Client: The target is a helix-turn-helix transcriptional regulator from Gammaproteobacteria.

Target sequence: MSSVHDYHQDIIDELIRWIAQQHDKTITTAIVAERAGFSHWHMQRIFKQRTGITLGRYIKNIRLGKAVFELIKGNETVIIIALQYGYESQQTFTRAIKSYTGLSPGVIKRLPNEQKMSLLEWVLNQNSQ

Starting minibinder: MLMLVYKTLLSLRKKIKKKMREEGATMQTKVYDAVLEALIEFSEKLLAEQERRNKNGGSPKNQ

Consultant: However plausible they look, the structures and binding effects here are all computed, not measured.

Client: Binder Met27 touches target Ile12, Ile16 and Thr51, and Val31, also on binder helix 2, touches target Ile16, Tyr58, Asn127 and Ser128. Is the M27W/V31F variant predicted to bind more tightly or more loosely than the start?

Consultant: More loosely, with no reliable placement on the target. Two aromatic rings may be too bulky here, though neither swap can be blamed alone.

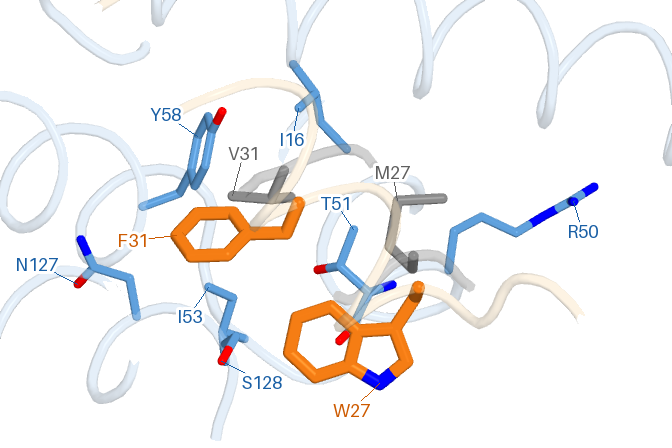
M27W/V31F, with old side chains gray, new ones orange and target residues blue, including Ile16, Thr51 and Tyr58. Dashes in these pictures mark polar contacts in a single prediction; the description keeps to bonds found in a majority of the models.

Client: Glu41, on binder helix 2, grazes target Gln21. Imagine changing only E41L. How would predicted affinity compare?

Consultant: It is roughly unchanged, so the start remains the working design. Leucine also just brushes Gln21, suggesting a peripheral position.

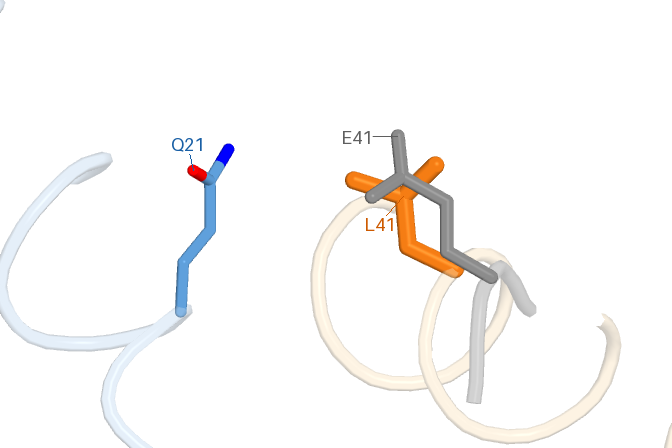
E41L beside target Gln21.

Client: Thr8, on binder helix 1, rests against target Met117. Is T8L bad news for modelled binding?

Consultant: Neither good nor bad, and threonine stays. Leucine still meets Met117, but binder Leu4 and Leu9 lose their contacts, perhaps cancelling any benefit.

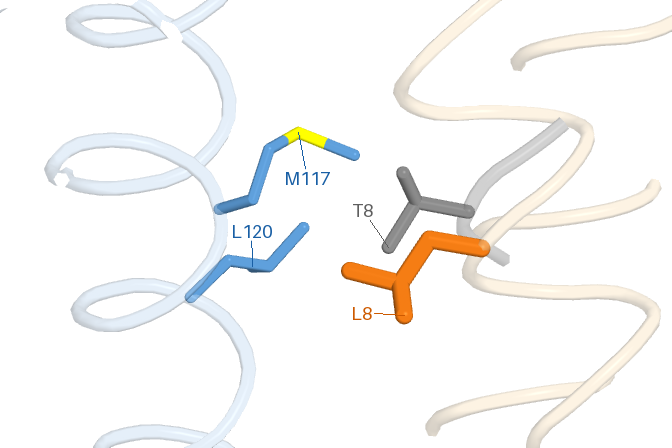
T8L with target Met117 and Leu120.

Client: Ala38, on binder helix 2, lies against target Ala20 and Gln21. Is predicted binding preserved, improved or reduced following A38S?

Consultant: Improved, so A38S enters the working design. Serine keeps those contacts and hydrogen-bonds to the target's Ala20 backbone, His23 and Lys66. Its small hydroxyl probably satisfies polar partners that a methyl group cannot.

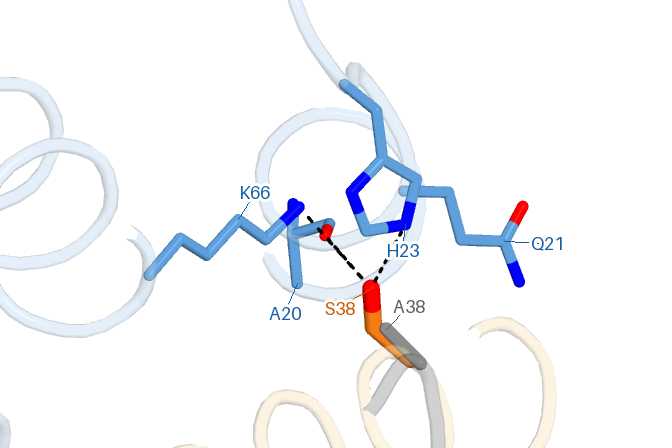
A38S with target Ala20, Gln21, His23 and Lys66.

Client: Leu12, on binder helix 1, leans on target Glu121. Is L12R expected to be harmful or helpful?

Consultant: Very harmful, apparently, and no dependable bound arrangement emerges. Although arginine complements glutamate's charge, leucine's nonpolar packing may matter more.

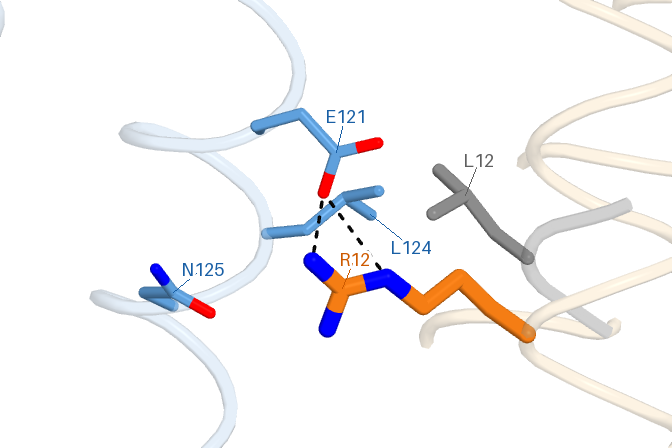
L12R with target Glu121, Leu124 and Asn125.

Client: Glu37, on binder helix 2, forms a salt bridge with target Arg17. Relative to the working design, is E37Q predicted to be tighter or looser?

Consultant: Looser. Glutamine makes no lasting target contact. It is similar in size but neutral, so the lost charge pairing is the likely cost.

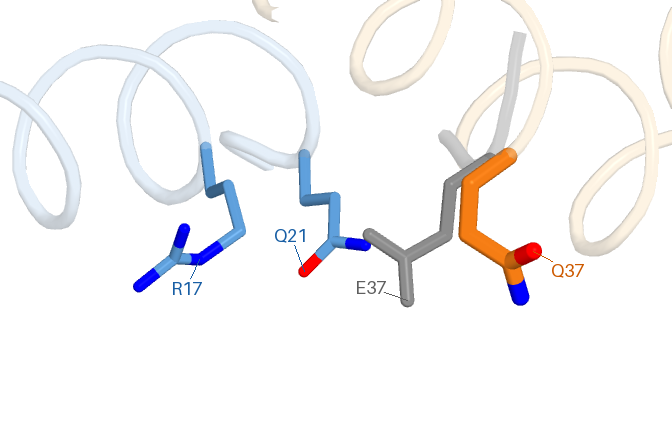
E37Q with target Arg17 and Gln21.

Client: Leu9, on binder helix 1, only skims target Phe69, Leu120 and Leu124. How would a variant differing just by L9A compare in computed affinity?

Consultant: It comes out far lower, and the binder's placement becomes uncertain. Such light contacts hardly explain that. Leucine may fill hydrophobic space or help hold the binder's helices together.

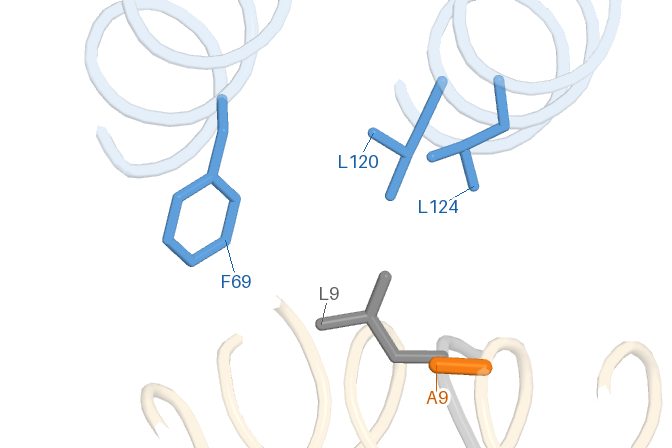
L9A with target Phe69, Leu120 and Leu124.

Client: On binder helix 2, Val35 touches target Ile62, and Leu46 touches target Lys73. Is V35L/L46D bad news for predicted binding?

Consultant: No, it's good news, and both swaps carry forward. Leu35 reaches target Lys66 and Leu124 as well as Ile62, while Asp46 stays against Lys73 and adds a salt bridge. Fuller packing and charge pairing could each contribute, but this variant cannot separate them.

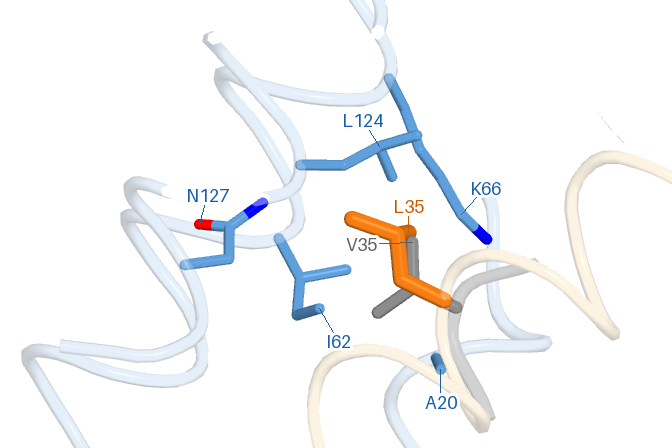
V35L with target residues including Ile62, Lys66 and Leu124.

Client: Val5, on binder helix 1, contacts target Phe69 and Met117. Does V5I preserve, improve or reduce modelled binding?

Consultant: It preserves it, and valine stays. Isoleucine additionally reaches target Lys73, but binder Met1 lets go of that residue, possibly an even trade.

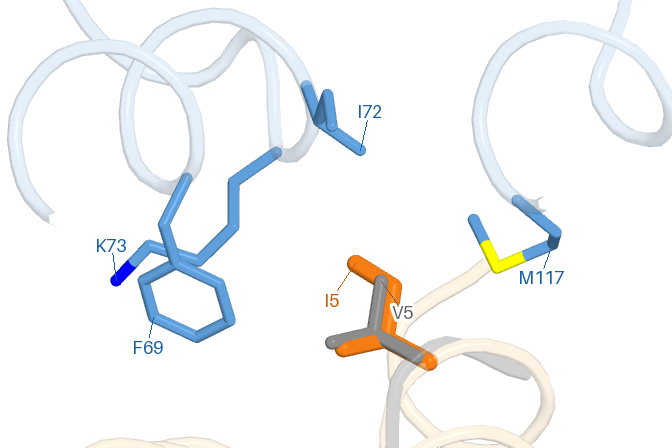
V5I with target Phe69, Ile72, Lys73 and Met117.

Client: Leu39, on binder helix 2, sits against target Phe69. Is L39M harmful or helpful in the predictions?

Consultant: Helpful, apparently, and it joins the working design. Methionine keeps Phe69 and adds target Leu120 and Leu124. Its longer, flexible chain probably fits this hydrophobic patch better, enough to outweigh binder Glu37 losing its salt bridge.

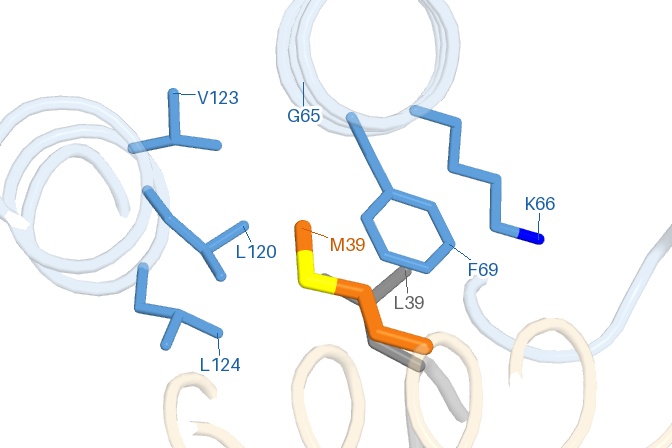
L39M with target residues including Phe69, Leu120 and Leu124.

Client: Lys30, on binder helix 2, lies against target Asp13 and forms a salt bridge with it. Is K30F predicted to be a tighter or looser binder?

Consultant: Neither, so lysine stays. Phenylalanine gives up the bridge but spreads over target Asp13, Ile16 and Arg17, which may compensate.

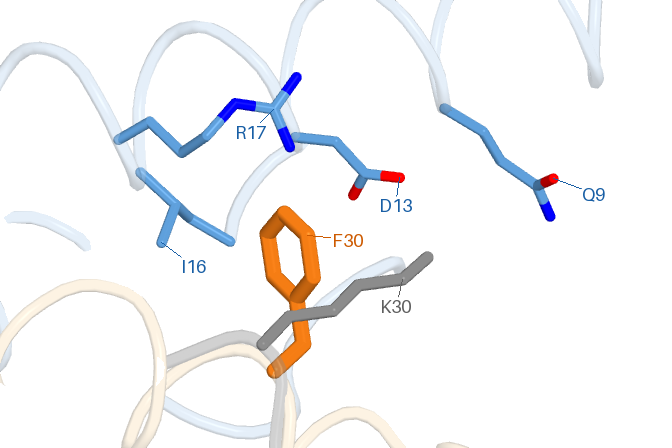
K30F with target Gln9, Asp13, Ile16 and Arg17.

Client: Gln28, on binder helix 2, touches target Ser128. With Q28A as the only difference, how would expected affinity compare?

Consultant: It is comparable, and glutamine stays. Alanine still touches Ser128, suggesting that the amide adds little.

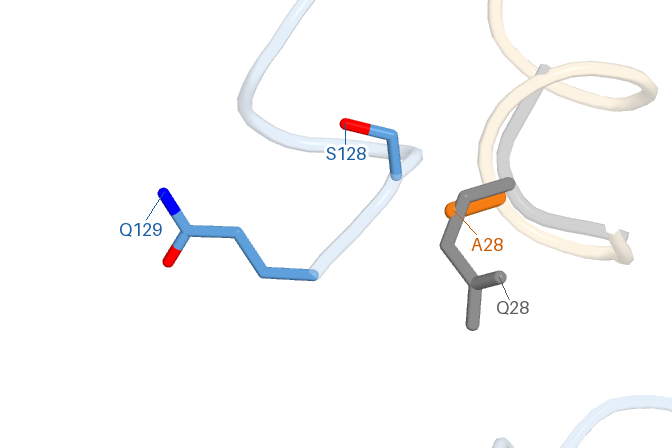
Q28A with target Ser128 and Gln129.

Client: On helix 2, binder Ala34 meets target Ile16 and Arg17, while binder Asp46 pairs with target Lys73 near the target's like-charged Glu70. Is A34Y/D46W bad news for computed binding?

Consultant: Yes, very bad news. Tyr34 finds no new partners, and Trp46 loses the salt bridge and merely grazes target Asn75. Crowding at 34, the missing charge at 46, or both could be responsible.

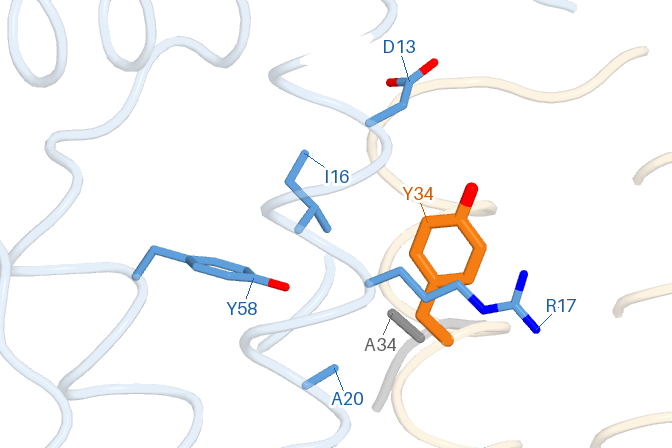
A34Y with target residues including Ile16, Arg17 and Ala20.

Client: Return to binder Lys30 and its bridge to target Asp13. Is predicted binding preserved, improved or reduced following K30L?

Consultant: Preserved, with no change to the working design. Leucine lies against target Asp13 and Ile16, so packing again seems to substitute for charge pairing.

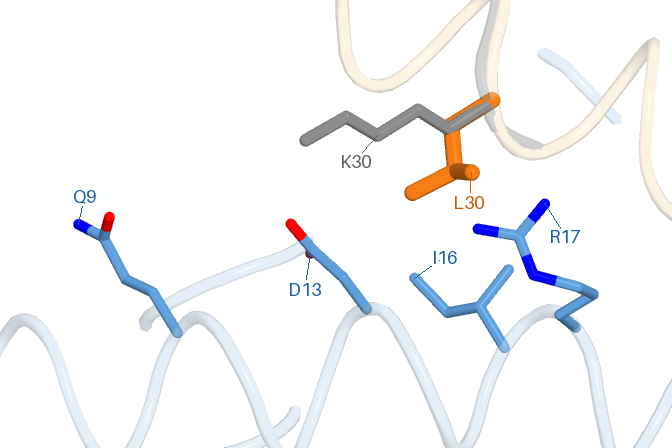
K30L with target Gln9, Asp13, Ile16 and Arg17.

Client: And is K30S, replacing that same bridging lysine, expected to be harmful or helpful?

Consultant: Harmful, apparently. Serine has no consistent contact with the target. It is probably too short to replace the bridge with packing, as phenylalanine and leucine seem to do.

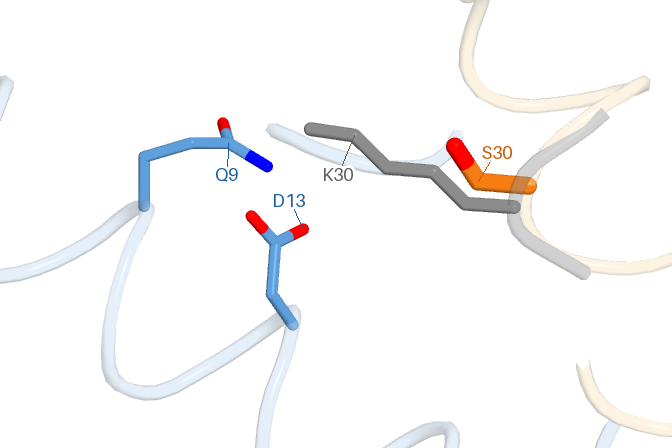
K30S with target Gln9 and Asp13.

Client: Binder Gln28 still rests on target Ser128. Is the Q28L variant modelled as tighter or looser than the working design?

Consultant: Looser. Leucine touches Ser128 too, so the contacts don't explain it. Since alanine is tolerated, a larger nonpolar group may simply suit this polar end of the target poorly.

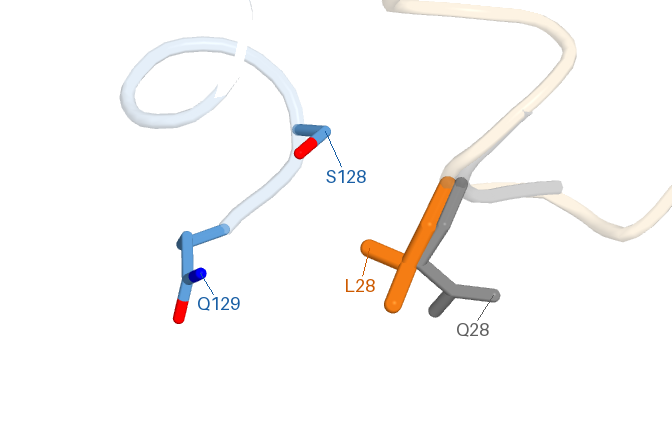
Q28L with target Ser128 and Gln129.

Client: Binder Val31 now contacts target Ile16, Tyr58 and Asn127. Imagine V31M alone. How would predicted affinity compare?

Consultant: It is higher, and the swap is kept. Methionine touches target Ile16, Phe47, Thr51, Ile53, Tyr58 and Ser128, and makes a backbone hydrogen bond with Asn127. Its flexible chain likely reaches further into this largely hydrophobic pocket. A rigid ring may fit less easily, though phenylalanine appears here only alongside M27W.

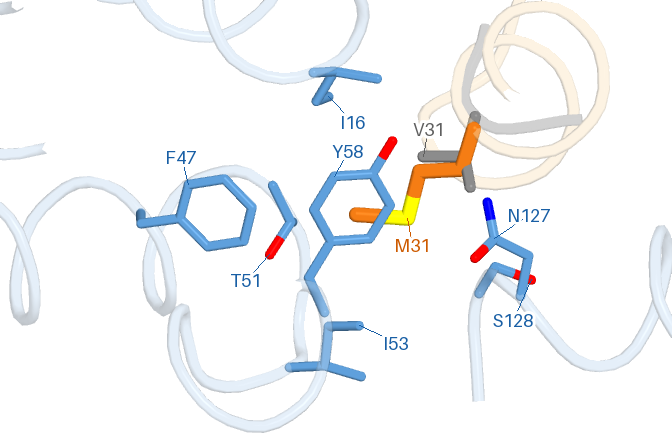
V31M with target residues including Ile16, Phe47, Ile53 and Tyr58.

Client: Binder Leu12 still leans on target Glu121. In this working design, is L12R bad news for predicted binding?

Consultant: Yes, it's bad news. Arginine now forms a salt bridge with Glu121, but binder Met31 loses its backbone hydrogen bond and its contacts with target Phe47 and Ile53. The swap may shift how the binder sits, costing more than the bridge returns.

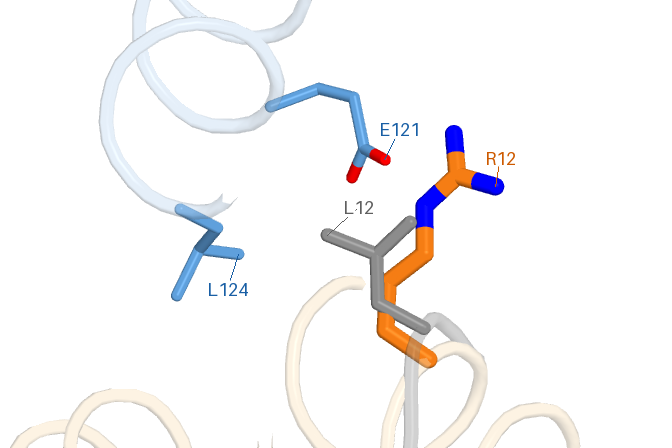
L12R with target Glu121 and Leu124.

Client: Binder Ser38 hydrogen-bonds to the target's Ala20 backbone and Lys66. Does S38T preserve, improve or reduce computed binding?

Consultant: It preserves it, and serine stays. Threonine keeps the Ala20 bond and presses against that residue, perhaps offsetting the lost bond to Lys66.

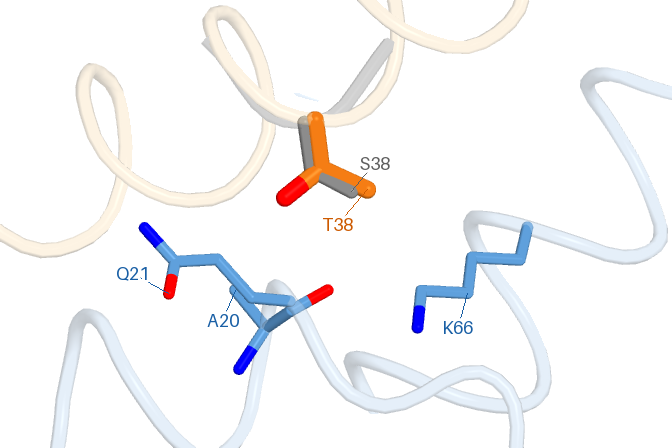
S38T with target Ala20, Gln21 and Lys66.

Client: Which design comes out best overall?

Consultant: The one carrying V31M/V35L/A38S/L39M/L46D. It is predicted to bind far better than the start, with a confidently modelled interface.

Its sequence: MLMLVYKTLLSLRKKIKKKMREEGATMQTKMYDALLESMIEFSEKDLAEQERRNKNGGSPKNQ

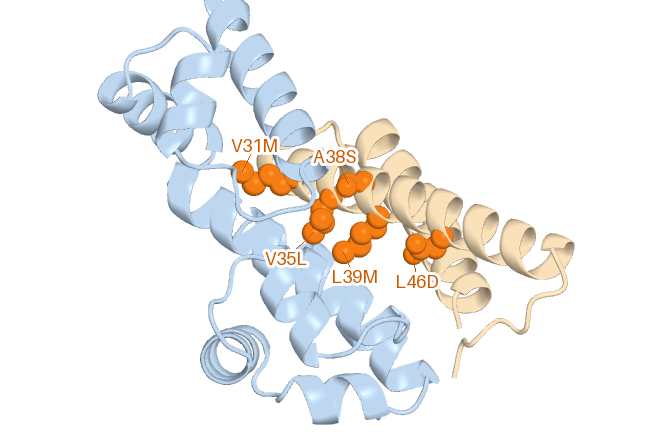
The final complex, with the target pale blue, the binder pale orange and side chains differing from the start as orange spheres.

Client: So what does this target want from a binder?

Consultant: The predictions favor nonpolar side chains with enough reach along binder helix 2: methionine at 31 for the pocket around target Ile16, Phe47 and Tyr58, and methionine at 39 for target Phe69, Leu120 and Leu124. Leucine at 35, against target Ile62, and aspartate at 46, opposite target Lys73, are favored as a pair. On binder helix 1, they favor keeping Leu9 and Leu12.

Binder position 38 does best with a small hydroxyl side chain that bonds to the target's Ala20 backbone. Position 30 needs either a charge pairing with target Asp13 or enough bulk to pack there. Glutamate is preferred to glutamine at 37, although its salt bridge is absent from the final model.

The predictions argue against alanine at binder position 9, serine at 30, leucine at 28, and paired large aromatics at 27 and 31 or at 34 and 46. They also disfavor arginine at 12, even when it gains a salt bridge.